The starting design is a nanobody modelled against a MoaD family protein from Methanocorpusculaceae, where it sits across a patch of helices and neighbouring loops. All structures and outcomes here are computed predictions, and none has been tested by experiment.

Target sequence: MPQITIRSFAKFRELFGEVNTVSVPEGTSILGALLAFAKTQKDGMDELFAGGKLGSHIILMYNRERIDSDDAKTIHMAEGDELVIYPPVSGG

Starting nanobody: QLQLVESGGGLVQAGGSLRLSCTASGSAELMGWFRQGPGKEREFVAVIFGGDGSPYYVDSVKGRFTISRDNAKNTLYLQMNSLKSEDTAVYYCAAAVDINTLDFYWGKGTRVTVSS

Folding the sequences together gives this model.
Amino acid sequence: MPQITIRSFAKFRELFGEVNTVSVPEGTSILGALLAFAKTQKDGMDELFAGGKLGSHIILMYNRERIDSDDAKTIHMAEGDELVIYPPVSGG
Amino acid sequence: QLQLVESGGGLVQAGGSLRLSCTASGSAELMGWFRQGPGKEREFVAVIFGGDGSPYYVDSVKGRFTISRDNAKNTLYLQMNSLKSEDTAVYYCAAAVDINTLDFYWGKGTRVTVSS
């Protein structure tokens, strides 16, 4: 099972902590990994997902590159991968 | 491909209860209920994971609504208690076959009206 790092900034850092290690099954997409992480966190589903989708204003970085939600569905996690999450900038 | 049919909507007085059902044509890793109130965007209500059966709810319904599923019948339920006028909406059944993509299939909705 790949072990990955999720690094949280700003509001997410306060809610979830700065760094979290998550083990996910092989074949798990970035989106699947974020779902697994959100399930383990207080208010994680509410904060990261809206309307059954990853929050539209969340900034997501995969191994130092910004990605969008379509990338999150197709890129699969590998051992040592890093995800970075930033909260919405212009709020809702 | 995946078909979802809701039932159980209707008119109910505030404080009352209603049970929604959704029958799916196949299994899904995530199933849930969404709703769209008058003049509002469709919003998340509750989801339940197929693997461990973990339920998750929007804050406004916690303690009042219970999501459950009957795997033998491919049927999803939403038990709605202590209904409020703000719960008035078209309720949509939704299902994602694969949580890695979260591509939802949608039912056509069932109307719930809560009168004061």

Numbering runs sequentially along each chain, not by an antibody scheme. In the binder's CDR3, I99 rests on target L35, N100 lies against target T28 and S29 and hydrogen bonds with the latter, and L102 nestles among target L31, L35, F49 and G52. Binder D103 forms a salt bridge with target K73, and binder F104 covers target G52.

Around CDR2, binder F49, D52 and Y56 gather at target K39, with D52 supplying a salt bridge and Y56 also reaching target M45. In the framework, binder F34 and F44 meet target G51, while binder K62 pairs with target D46, which also has the like-charged binder D59 nearby. This design is the first parent sequence.

Design 1 combines D52R and F104L, and the pair is expected to hurt. In the parent, binder D52 pairs with target K39 and binder F104 lies over target G52. Arginine would put a positive charge beside a lysine, and leucine would take away a flat ring. The variant cannot be placed reliably on the target, so either change, or both, could be responsible.

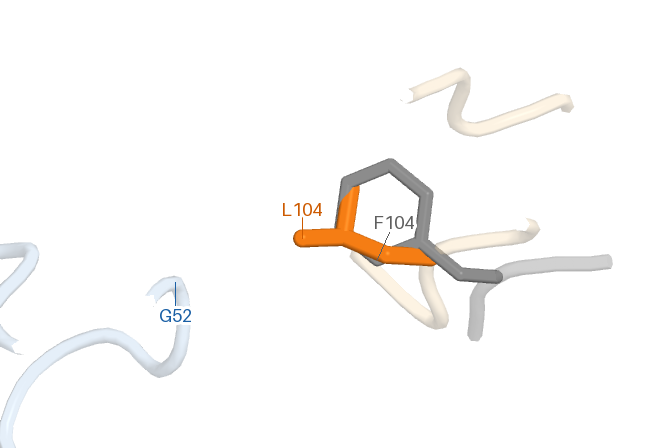
The F104L change near target G52, with the old side chain in gray, the new one in orange and the target in blue. Dashes in these pictures mark polar contacts in a single prediction; some don't hold up in repeat predictions, and the text doesn't count them.

Design 2, L102W, is expected to hurt. The binder's leucine fits among target L31, L35, F49 and G52, a largely hydrophobic site. With tryptophan the binding geometry becomes uncertain, plausibly because the indole is too bulky for that space.

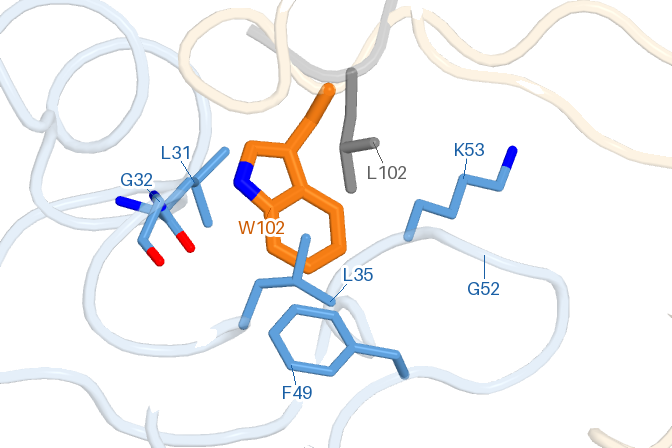
L102W with target L31, G32, L35, F49, G52 and K53.

Design 3 makes F104Y, a change expected to help. The ring stays against target G52, now also meets target K53, and gains a hydrogen bond to the G52 backbone. Glycine leaves its backbone accessible, which probably suits a ring tipped with a hydroxyl. The salt bridge from binder K62 to target D46 drops out, but the balance is favorable, and F104Y enters the parent sequence.

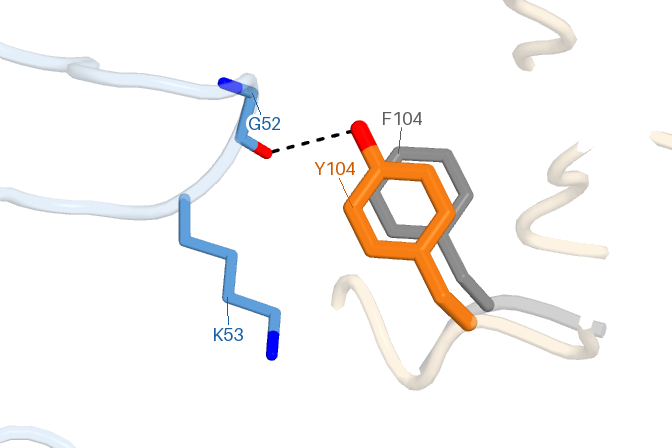
F104Y beside target G52 and K53.

In design 4, E29Y in CDR1 is expected to hurt. The glutamate has no lasting contact with the target, and the tyrosine only grazes target K39. Elsewhere, binder K62 regains target D46 and binder N100 adds a hydrogen bond to the backbone of target G27. However, binder L102 loses its packing with target L35, as does binder Y104 with target G52. That loosening of CDR3 may outweigh the polar gains, and E29 stays.

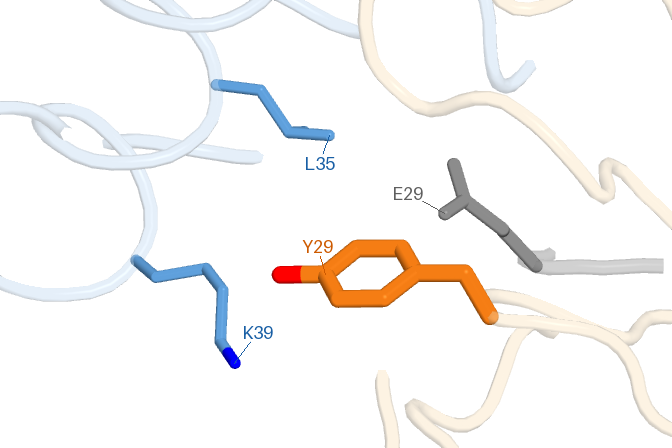
E29Y with target L35 and K39.

Design 5 introduces G50W and G51E in CDR2, and together they are expected to help a great deal. Neither position holds a steady contact with the target, before or after. Further away, binder F44 picks up target G52, binder K62 recovers its salt bridge with target D46, and binder F34 leaves target G51. These shifts do not readily explain so large a gain. One possibility is that replacing two flexible glycines steadies the loop carrying binder F49 and D52. Both changes pass into the parent sequence alongside F104Y.

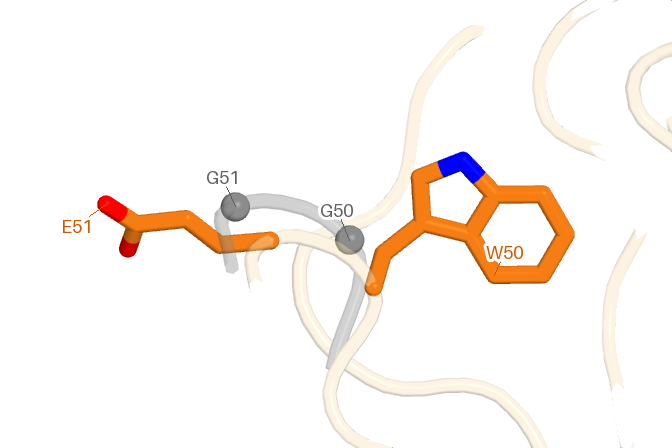
G50W and G51E, with no target residue near enough to be drawn.

Design 6 carries F49Y, which is expected to hurt badly. Binder F49 now lies against target L35, K39 and M45, and tyrosine meets the same residues, so the contacts alone give no explanation. Leucine, methionine and the carbon stem of lysine make a greasy surface, where a hydroxyl may lose water without finding a partner. The parent keeps phenylalanine.

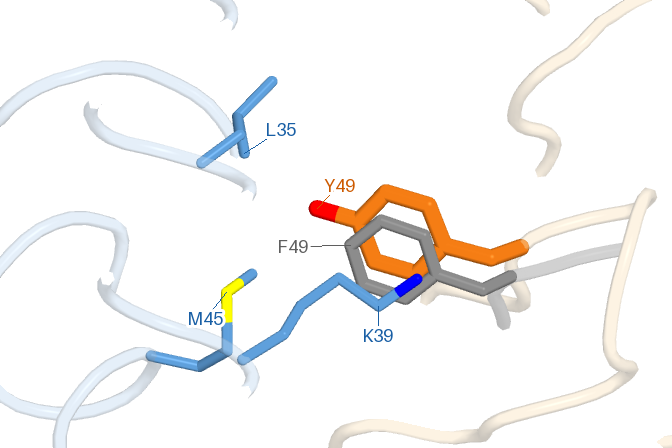
Binder F49Y against target L35, K39 and M45.

With W50L and E51G, design 7 is expected to hurt. Old and new residues alike make no sustained contact with the target. A smaller side chain at 50 or a restored glycine at 51 could leave CDR2 less well organized, though this pair cannot separate the two effects.

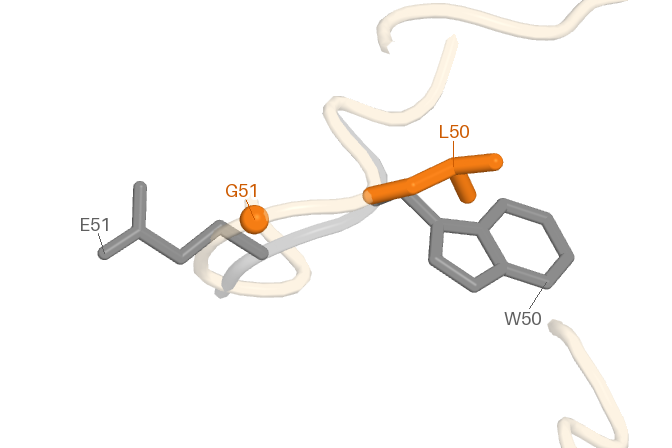
W50L and E51G, with no target residue within drawing range.

Design 8, S54Y, is expected to make little difference. Serine only brushes target K39, whereas tyrosine settles against it, and binder Y56 gains packing and a hydrogen bond with target D46. The added contacts bring no clear predicted benefit, a reminder that a busier interface need not be a better one. The parent sequence retains S54.

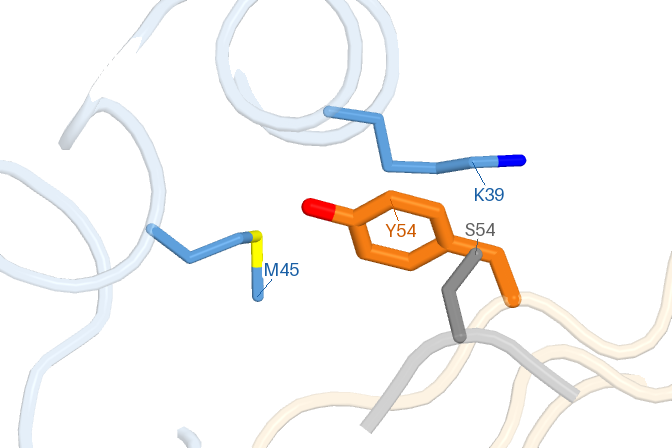
S54Y with target K39 and M45.

The change in design 9 is W50F, and it is expected to hurt. Neither ring engages the target steadily, yet the framework contacts rearrange. Binder F34 takes over target G51 and G52 from binder F44, which instead forms a backbone hydrogen bond with target A50, and binder F49 loses target M45. Tryptophan may therefore influence how the nanobody sits, in a way a smaller aromatic ring does not reproduce.

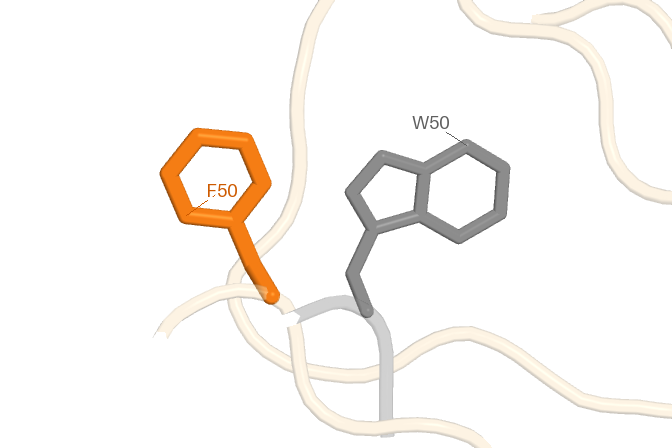
W50F, with no target residue close enough to appear.

Design 10 makes W50L alone, and this is expected to hurt. Position 50 still has no steady partner on the target, and binder F34 again displaces binder F44 at target G51 and G52. Binder K62 loses target D46, while binder D59 comes near the like charge of target D43. Because binder E51 is unchanged here and in design 9, the tryptophan itself appears to matter, perhaps by supporting the loop. What E51 contributes remains unresolved.

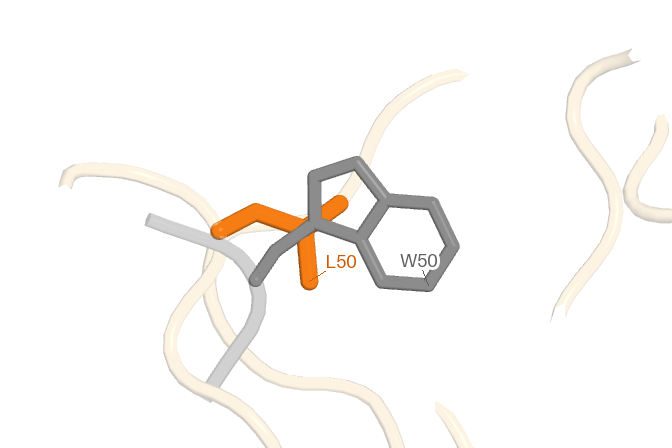
W50L, with no target residue near enough to show.

Design 11 pairs S54D with Y56S and is expected to hurt considerably. Aspartate turns a glancing contact with target K39 into packing and a salt bridge, but serine at 56 scarcely reaches target M45, where the tyrosine rested. Binder F49 also loses M45, target G52 passes from binder F44 to F34, and binder D59 approaches target D43. Uncovering the methionine may cost more than the new charge pair returns, although neither change is tested alone.

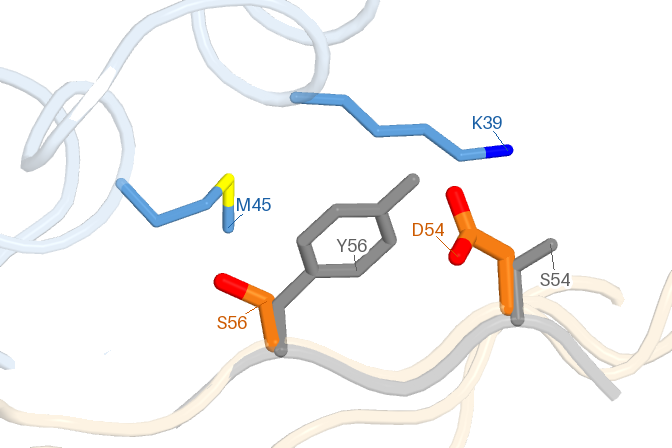
Y56S and S54D with target K39 and M45, the old binder laid onto the new pose.

Y104T, in design 12, is expected to hurt severely. The binder's tyrosine hydrogen bonds to the backbone of target G52, while threonine merely skims target K53. Threonine has a hydroxyl too, but probably holds it too close to the main chain. Taken with the starting phenylalanine, this suggests that the position needs both length and a polar tip.

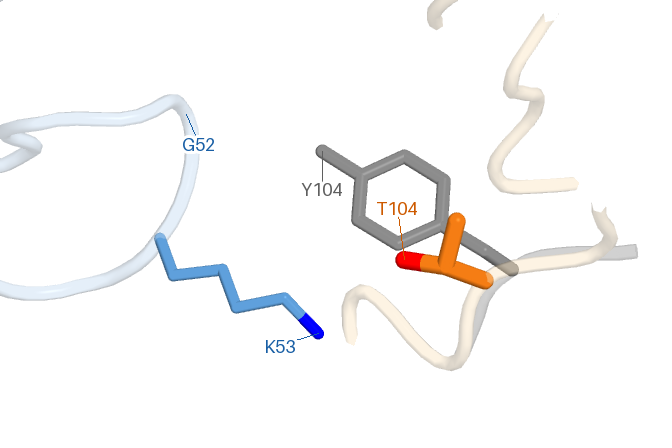
Y104T beside target G52 and K53.

Design 13 makes P55T, which is expected to hurt. Neither residue keeps contact with the target, and the visible difference is that binder F34 replaces binder F44 against target G52. Proline restricts the backbone, so its loss may loosen the end of CDR2, but no direct contact accounts for the result.

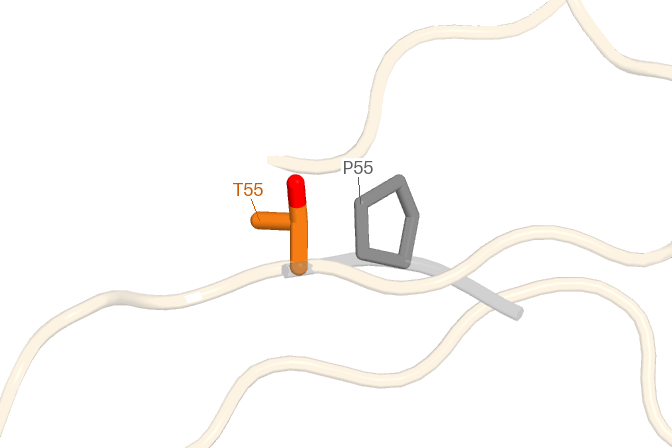
P55T, with no target residue close enough to be drawn.

In design 14, S54T and T101S together are expected to hurt a great deal. Threonine at 54 makes fuller contact with target K39 than serine does, and position 101 stays only lightly in touch with target L31 and K73. Binder F44 loses target G52. Such modest differences do not explain the size of the setback, and it cannot be assigned to either change.

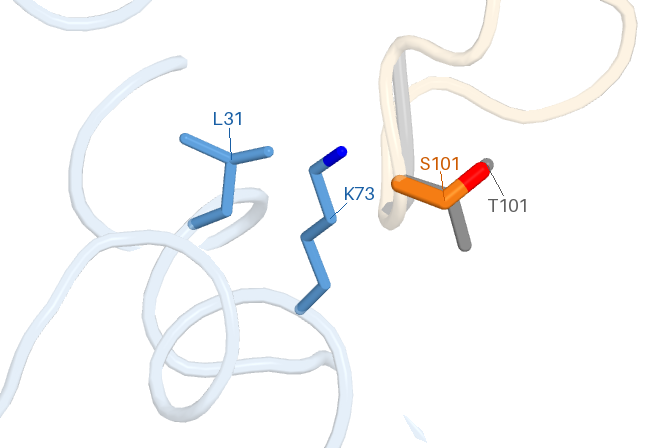
T101S with target L31 and K73.

Design 15 introduces I99Y and is expected to hurt. Both side chains lean on target L35, so there is no lost partner to point to. A compact, branched aliphatic group may simply fit against that leucine better than a long ring with a polar end.

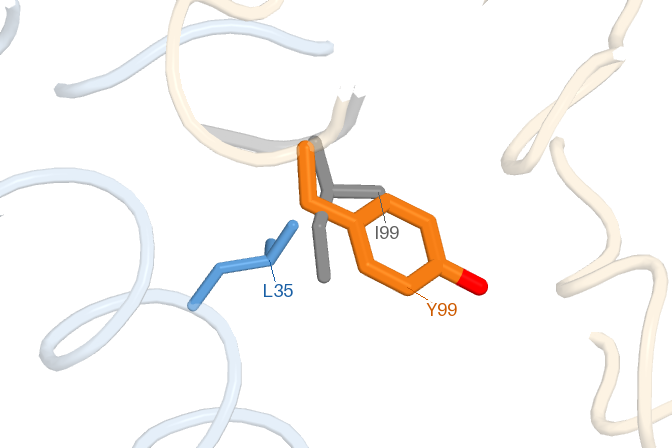
I99Y against target L35.

Design 16 joins N100T with L102E, a combination expected to hurt greatly. In the parent sequence, binder N100 lies along target T28 and S29 and hydrogen bonds with S29, while binder L102 rests on target F49. The variant has no dependable placement, so its contacts are unknown. Threonine could disturb the hydrogen bonding, and glutamate would bring a charge to a hydrophobic site. Neither change is carried forward.

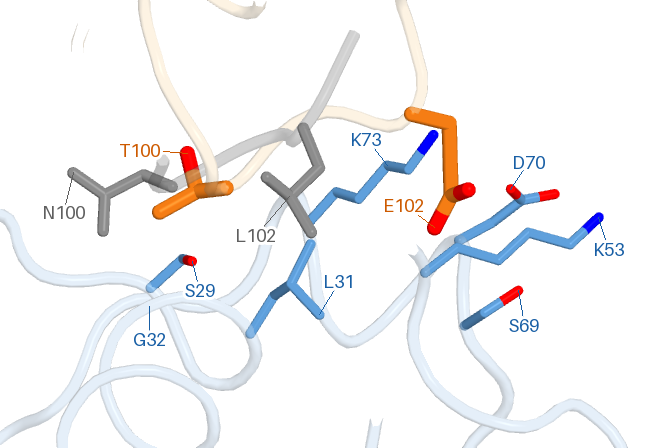
N100T and L102E, with the variant laid onto the earlier design's pose, among target S29, L31, G32, K53, S69, D70 and K73.

The best design overall is design 5, which carries G50W, G51E and F104Y. It is predicted to be far better than the start, and its interface is modelled with confidence.

Final nanobody: QLQLVESGGGLVQAGGSLRLSCTASGSAELMGWFRQGPGKEREFVAVIFWEDGSPYYVDSVKGRFTISRDNAKNTLYLQMNSLKSEDTAVYYCAAAVDINTLDYYWGKGTRVTVSS

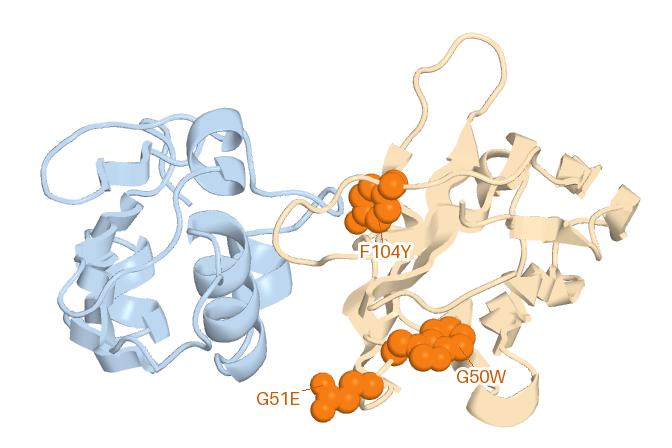
The whole final complex, with the target in pale blue, the binder in pale orange and the side chains that differ from the start as orange spheres.

Against this target, the predictions favor a binder that covers the hydrophobic patch with closely fitting side chains. Binder F49 lies on target L35, K39 and M45, binder Y56 on target M45, binder I99 on target L35, and binder L102 on target F49. That means a plain phenyl ring at 49, probably an aromatic at 56, and medium aliphatic groups at 99 and 102. The target's G51 and G52 loop takes flat rings, with binder F44 lying against it and binder Y104 reaching its backbone with a hydrogen bond.

Around this core, the favored design keeps binder N100 hydrogen bonded to target S29 and matches charges, with binder D52, K62 and D103 opposite target K39, D46 and K73 respectively, though none of these residues is changed on its own. The predictions also favor tryptophan at binder 50, accompanied here by E51, and proline at 55, probably for their effect on the shape of CDR2.

The changes to avoid, by the same predictions, are tyrosine at binder 49 or 99, tryptophan at 102, a short side chain at 104, a smaller one at 50, and giving up the ring at 56 for an extra salt bridge. Added contacts at the rim, from binder 29 or 54, bring no predicted gain in these designs.